Designing an antibody Fv against a Clostridium cochlearium helix-turn-helix transcriptional regulator

Target sequence: MLSQEKMKFLRILHGISQKELAKEIGCTRNHISMVENRNNVCTEDFYNKYIKAIYKISSAKNEVIEDKVAEVQTELKNIKNK

Starting Fv: VH: EVQLVESGGGLVKPGGSLKLSCTASGFGFKDYLMSWVRQTPEKRLEWVAFISKKEDYQYYPDTVKGRFTISRDNAENTLYLQMSSLKSEDTAIYYCARQLSPYKDYWGLGTTLTVSS VL: DIQMTQSPSSLSASLGGRVTITCKASQDLRYMLAWYQHKPGKGPRLLIHYRNNLPPGIPSRFSGSGSGRDYSFSISNLEPEDVATYYCLQLLDWISFGAGTKLELK

Computed backbone of the complex, before any changes:
Amino acid sequence: MLSQEKMKFLRILHGISQKELAKEIGCTRNHISMVENRNNVCTEDFYNKYIKAIYKISSAKNEVIEDKVAEVQTELKNIKNK
Amino acid sequence: EVQLVESGGGLVKPGGSLKLSCTASGFGFKDYLMSWVRQTPEKRLEWVAFISKKEDYQYYPDTVKGRFTISRDNAENTLYLQMSSLKSEDTAIYYCARQLSPYKDYWGLGTTLTVSS
Amino acid sequence: DIQMTQSPSSLSASLGGRVTITCKASQDLRYMLAWYQHKPGKGPRLLIHYRNNLPPGIPSRFSGSGSGRDYSFSISNLEPEDVATYYCLQLLDWISFGAGTKLELK
Repeated sequence: MLSQEKMKFLRILHGISQKELAKEIGCTRNHISMVENRNNVCTEDFYNKYIKAIYKISSAKNEVIEDKVAEVQTELKNIKNK
Repeated sequence: EVQLVESGGGLVKPGGSLKLSCTASGFGFKDYLMSWVRQTPEKRLEWVAFISKKEDYQYYPDTVKGRFTISRDNAENTLYLQMSSLKSEDTAIYYCARQLSPYKDYWGLGTTLTVSS
Repeated sequence: DIQMTQSPSSLSASLGGRVTITCKASQDLRYMLAWYQHKPGKGPRLLIHYRNNLPPGIPSRFSGSGSGRDYSFSISNLEPEDVATYYCLQLLDWISFGAGTKLELK
């Protein structure tokens, strides 16, 4: 099992909010926060749900929206500078 | 066009320090996770540092932890890597990388660090 | 501390052909693996991440497969622009790369 600090890094690396992850697992955002910050234990069952949810969200996530927003902001800046 | 331009590489003796910079343009820099990745002379690739959008989280592998510090200036669209206690093993081309989860889709051309007596 | 064993270290193949590169991890990756292409004078490019997800603009002749500790990457209908070094990358326990596979054309 990854350490609880490494679990937090895994979630951040994959661009997933605590709220998104909690929704997929079926727990509260606060529960995610307490586990990641070592304020609660991480059971093997919870760990497996956590990792499975990271994969499921990441493989299905639509990153085009975030990238498209950045492109639009750049285009608007270029128009303004004309 | 998206651009990431690294600078600050050079020749340093063991035990020395150096600060790398990466200037970003053509995208909303503050909205992206950023990393430093290096390629060794043996052509291996290694992640060496990671920083969140708001600079509230940084992560380092054990090989550089305590010696390297990643930081960012979102007002100046610039990413930094402060390196100290440099070793010959730190010799590499250092790339600035933009991360879009699940895609890491933009890397700069790199800047070269050589650590040699 | 996940170790990645990538093979072969180099290979040579003909235009229009097919090649397969493999990576074995020291632990189950839970599909958290990616494939990168690196050409001299350019930054690395993501080709595939998580098992077989292709970013926009990556041709379908690139494919990935595998599970657990054992993963494969294939290129079909090889083109001259595919001459590069290819790396696998695990995304589960920090980040670590395979040693790379240099692809050359005959």

The site is mostly helical. The heavy chain (HC) covers target F9, I12 and L13, while the light chain (LC) reaches L2, K6, L10, H14 and the stretch from N48 to S58. Antibody residues are marked HC or LC and numbered sequentially along each chain; unmarked residues belong to the target. All structures and binding outcomes here are computed, not measured. Each step is compared with the parent sequence, the best design so far.

1. What happens with HC F50I and LC L92D? HC F50 rests on F9, I12 and L13, and LC L92 on L2 and I51. The pair is predicted to be neutral and is not kept. In a shifted pose, the isoleucine retains only F9, while the aspartate hydrogen-bonds to Y55. New polar contacts may offset the lost packing.

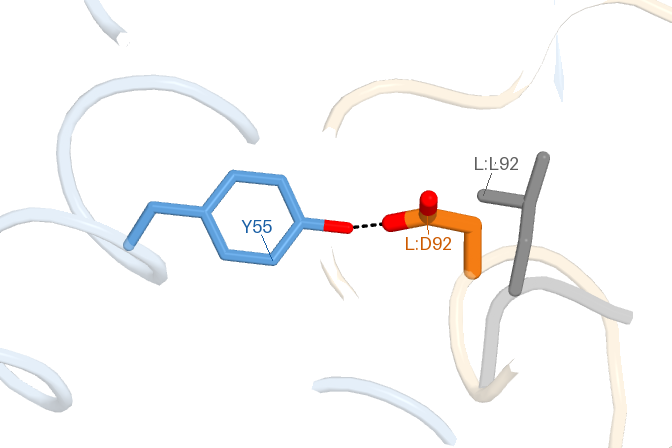
LC L92D near Y55, with the old binder laid onto the new pose, the old side chain gray, the new one orange and the target blue. Here and below, any dashes link polar atoms that lie close in one sampled model; the discussion ignores those that don't recur across predictions.

2. How do HC Y103I and LC R30G fare? HC Y103 has no stable contact, whereas LC R30 hydrogen-bonds to N48 and lies against I51. The predicted effect is negative, so the parent sequence stays. Neither new residue engages the target, and the pose moves. Losing the arginine's hold is the likelier cause.

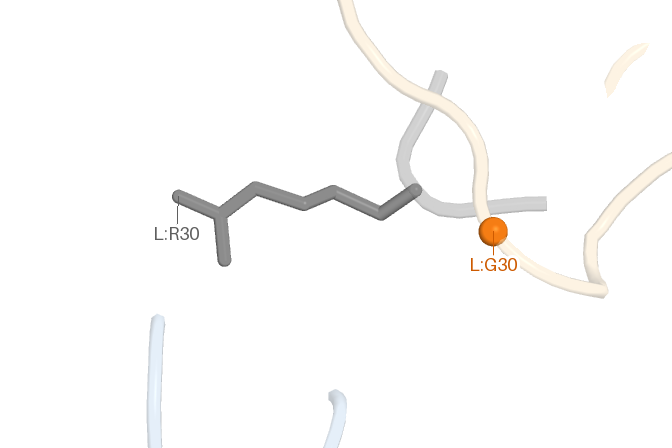
LC R30G, with the old binder laid onto the new pose and no target residue near enough to draw.

3. What comes of LC M32F with LC N53R? LC M32 touches L10, I54 and Y55, and LC N53 just brushes S59. This step is predicted to be beneficial, and both replacements carry forward. The phenylalanine meets H14, I54 and Y55, while the arginine packs against and hydrogen-bonds to Y55. A rigid ring may suit these aromatic neighbors, though either replacement could be responsible.

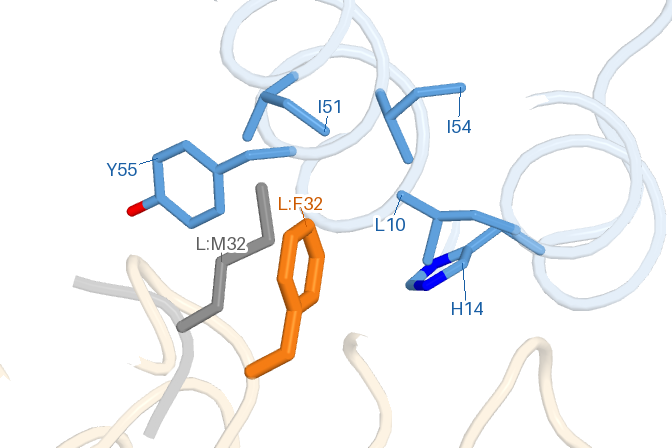
LC M32F among L10, H14, I51, I54 and Y55.

4. What about HC F50Y and LC P55L? HC F50 now covers I12 and L13, and LC P55 grazes E66. The combination is predicted to be deleterious and is dropped. The tyrosine contacts F9 and L13, the leucine finds no lasting partner, and HC L100 leaves I65. The added hydroxyl may fit poorly on a nonpolar patch.

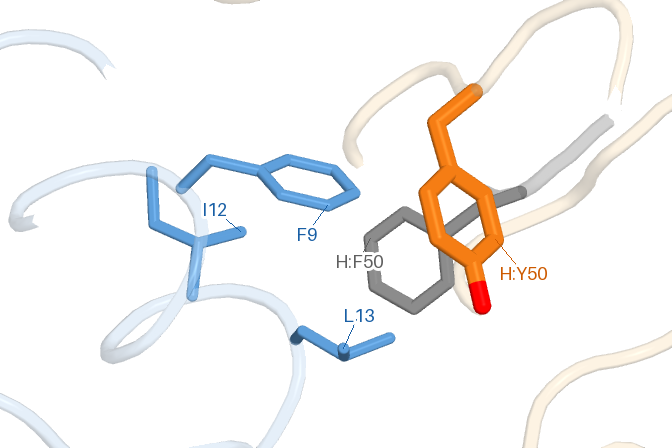
HC F50Y beside F9, I12 and L13.

5. What do the lysines of HC L100K and LC L92K do? The old leucines touch I65 and L2, respectively. Their replacement has a negative predicted effect and is discarded. HC K100 has no stable contact, and LC K92 only skims L2, L10 and Y47. Lysine probably gives up hydrophobic packing without a compensating bond.

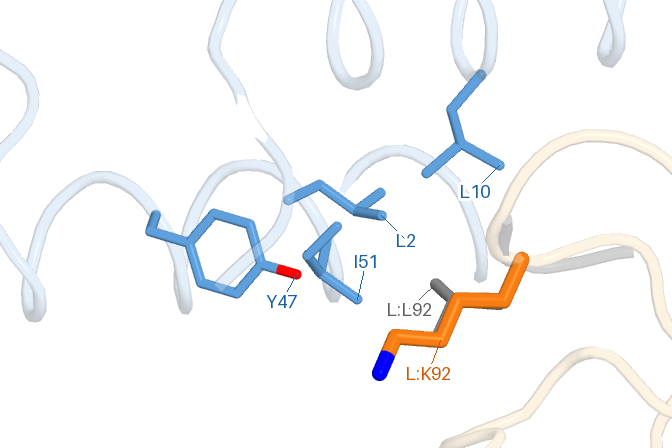
LC L92K near L2, L10, Y47 and I51.

6. How does the design respond to HC Y57F and LC Y50D? HC Y57 lies on K8 and I12; LC Y50 meets Y55 and S59 and hydrogen-bonds to S58 and N62. Predicted to be deleterious, the pair is set aside. The phenylalanine adds F9, while the aspartate keeps Y55 and N62 but loses both serines. Reduced coverage of that helix may explain the cost.

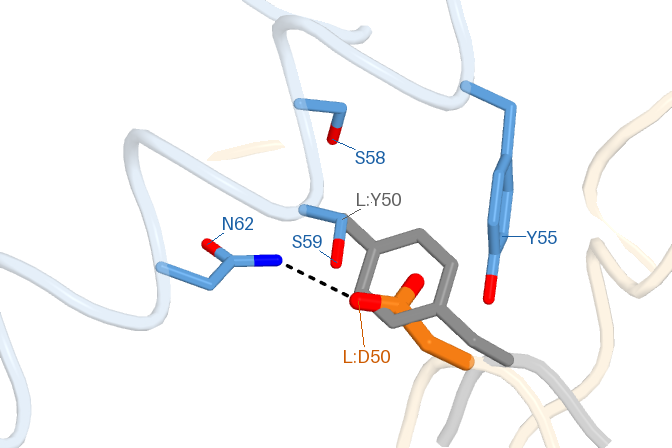
LC Y50D facing Y55, S58, S59 and N62.

7. What follows from LC L91T and LC L92F? These leucines contact L13 and L2, respectively. The predicted effect is positive, making this the new parent sequence. The threonine keeps L13, and the phenylalanine spans L2, L10 and I51. Fuller coverage of this hydrophobic cluster is a plausible reason, although neither replacement is tested alone.

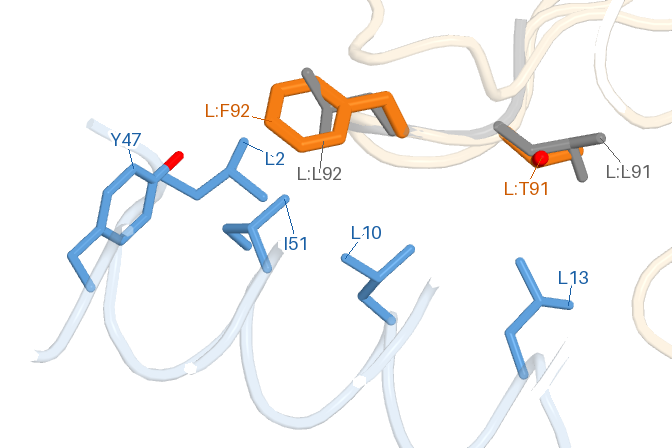
LC L92F and LC L91T with L2, L10, L13, Y47 and I51.

8. Where do LC Y31G and LC P55N lead? LC Y31 leans on Y55, while LC P55 scarcely reaches E66. The step is predicted to be neutral, leaving the parent sequence in place. The glycine only brushes Y55, and the asparagine has no steady partner. A new backbone hydrogen bond from LC Y50 to Y55 may compensate for the missing ring.

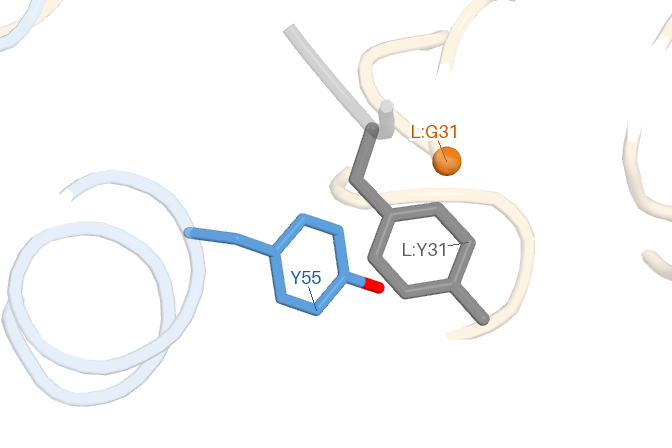
LC Y31G beside Y55.

9. What if HC S101N accompanies LC F32D? HC S101 lightly touches L13, N62 and I65, and LC F32 sits against H14, I54 and Y55. No clear change is predicted, and neither is adopted. The aspartate hydrogen-bonds to Y55, while the asparagine takes up H14 and makes a backbone hydrogen bond to N62. Together they may stand in for the ring.

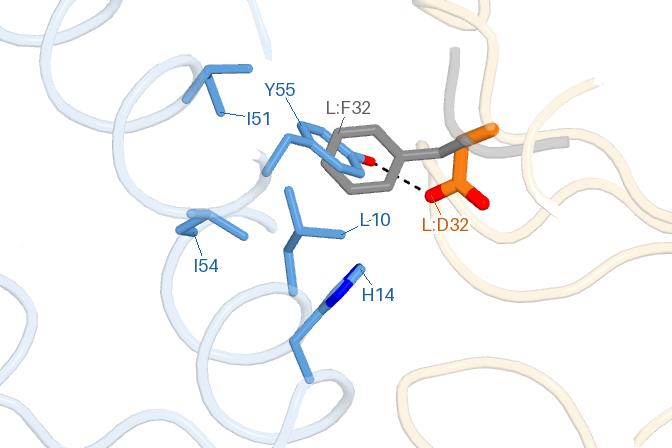
LC F32D among L10, H14, I51, I54 and Y55.

10. How do LC R30K and LC Y31N compare with the parent sequence? The arginine engages N48 and I51, and the tyrosine Y55. The predicted effect is neutral, so neither is retained. The N48 hydrogen bond disappears, but the lysine still packs against I51 and the asparagine against Y55, which may be enough.

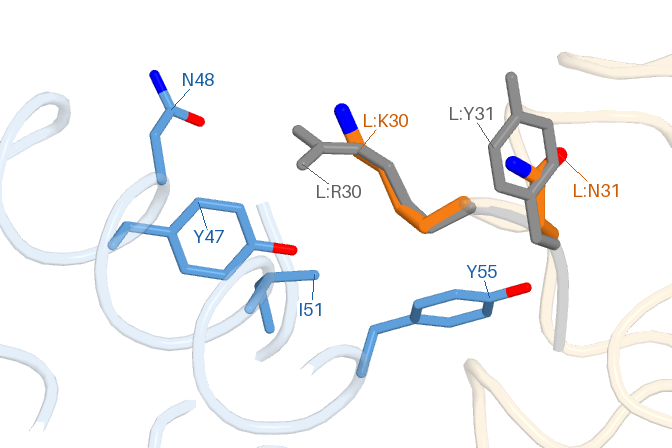
LC R30K and LC Y31N near Y47, N48, I51 and Y55.

11. What is the effect of LC H49S with LC D93Y? LC H49, a framework residue, hydrogen-bonds to N62 and E66; LC D93 touches L2 and forms a salt bridge with K6. The pair is predicted to be deleterious and is rejected. The serine hardly reaches N62, and the tyrosine contacts L2 and K6 without pairing charges. Either polar loss could account for the result.

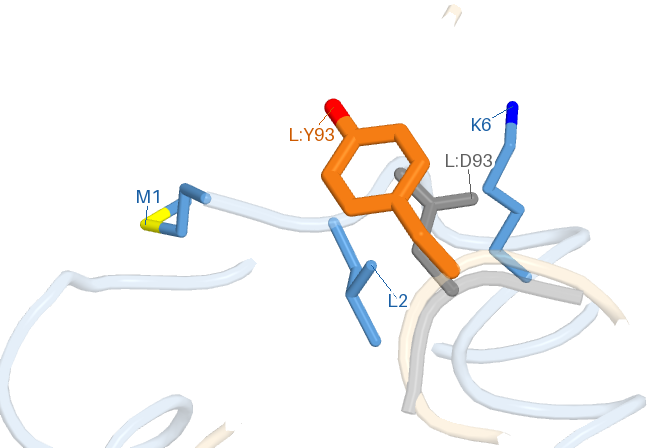
LC D93Y beside M1, L2 and K6.

12. What happens when LC R30K is paired with LC F32Q? The arginine holds N48 and I51, and the phenylalanine H14, I54 and Y55. The predicted effect is strongly negative, and the parent sequence stands. The lysine moves to Y55, the glutamine keeps only H14, and LC Y31 and LC Y50 both lose Y55. Since steps 9 and 10 tolerate changes at these positions, the cost may come from loosening several neighboring contacts together.

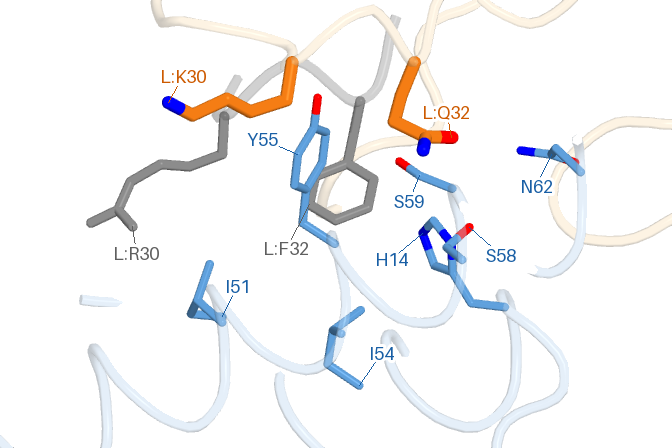
LC F32Q and LC R30K with H14, I51, I54, Y55 and S58.

13. How do LC R53Y and LC P55G play out? LC R53 now hydrogen-bonds to the S59 backbone, and LC P55 grazes E66. This step is predicted to be neutral and goes no further. The tyrosine lies on S59 and E63, perhaps trading a bond for comparable packing, while the glycine still skims E66.

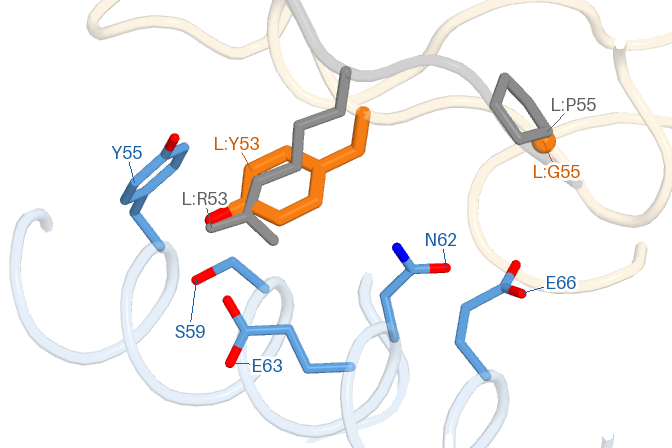
LC R53Y and LC P55G near S59, N62, E63 and E66.

14. What results from HC L100F and LC Y50L? HC L100 touches I65; LC Y50 covers Y55, S58, S59 and N62, hydrogen-bonding to S58. The prediction is neutral, and the parent sequence remains. The phenylalanine turns to L13, HC Y103 picks up I65, and the leucine keeps Y55 and S58. Comparison with step 6 suggests that nonpolar bulk replaces this tyrosine better than a short acid does.

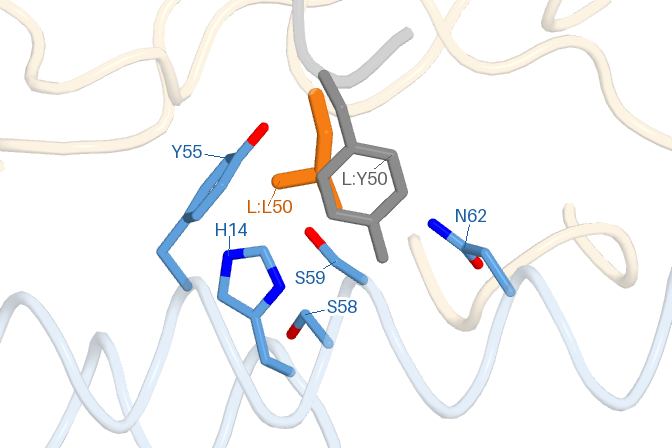
LC Y50L with H14, Y55, S58, S59 and N62.

15. What do the glycines of HC P102G and LC W94G bring? HC P102 rests on H14, and LC W94 on E5, K6 and F9. The pair is predicted to be neutral and is not carried forward. Both glycines make only glancing contact, while LC H49 gains packing with N62 and LC R53 with E63. The contacts do not readily explain why losing so large a ring is tolerated.

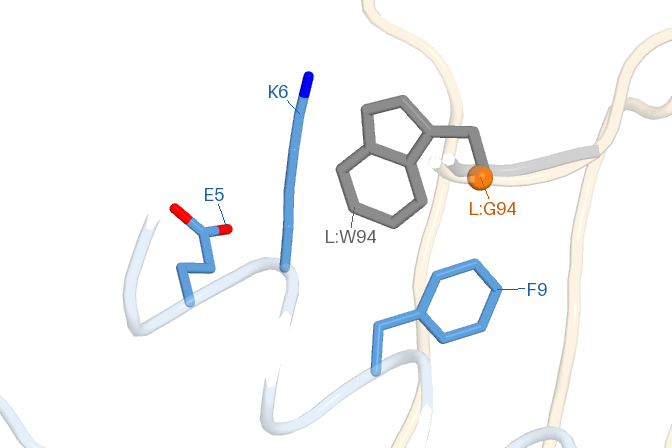
LC W94G beside E5, K6 and F9.

16. How does HC L100M with LC F92Y turn out? HC L100 contacts I65, and LC F92 spans L2, L10 and I51. With a neutral predicted effect, the parent sequence is unchanged. The methionine has no stable contact, while the tyrosine keeps L2 and I51 and hydrogen-bonds to Y47, possibly making up for losing L10.

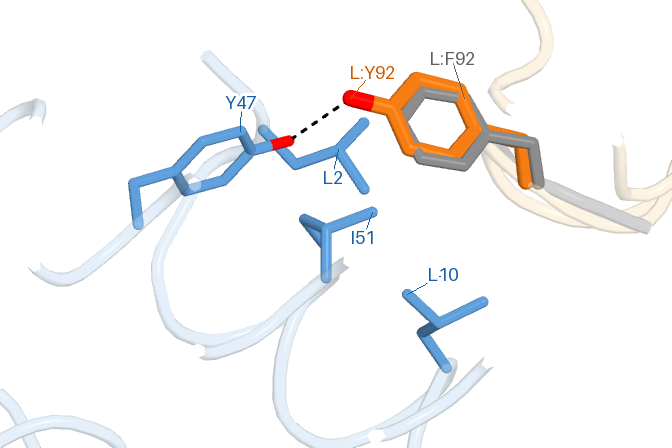
LC F92Y among L2, L10, Y47 and I51.

The best design comes from step 7 and carries LC M32F, LC N53R, LC L91T and LC L92F. Their combined predicted effect on binding is strongly positive relative to the start.

Final Fv: VH: EVQLVESGGGLVKPGGSLKLSCTASGFGFKDYLMSWVRQTPEKRLEWVAFISKKEDYQYYPDTVKGRFTISRDNAENTLYLQMSSLKSEDTAIYYCARQLSPYKDYWGLGTTLTVSS VL: DIQMTQSPSSLSASLGGRVTITCKASQDLRYFLAWYQHKPGKGPRLLIHYRNRLPPGIPSRFSGSGSGRDYSFSISNLEPEDVATYYCLQTFDWISFGAGTKLELK

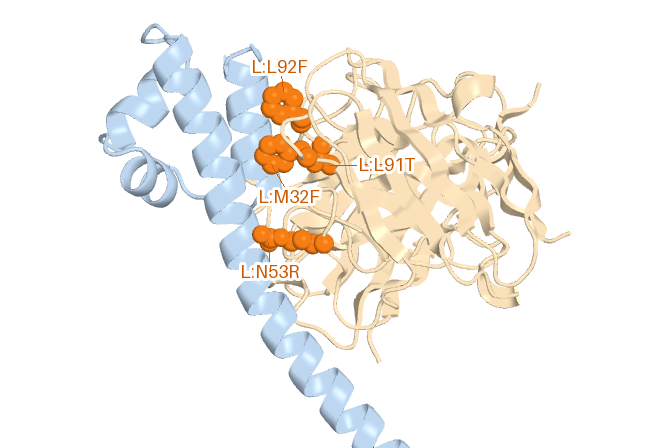
The final complex, with the target pale blue, the binder pale orange and side chains that differ from the start as orange spheres.

What does this target want from a binder? The predictions favor an aromatic ring at LC 92 against L2 and I51, phenylalanine at LC 32 against H14, I54 and Y55, and a bulky uncharged residue at LC 50 along Y55 and S58. LC T91 and LC R53 arrive with the new rings and may share the credit. On the patch around F9, they favor a nonpolar residue at HC 50.

Around this core, the predictions favor keeping LC D93 opposite K6, LC H49 near N62 and E66, and a long side chain at LC 30 reaching I51. LC 31, LC 94 and HC 102 appear more forgiving. Because replacements come in pairs, the individual cautions are tentative: avoid lysine at LC 92 and HC 100, glycine at LC 30, aspartate at LC 50, tyrosine at HC 50 and, above all, combinations that loosen the packing around I51, I54 and Y55 without compensation.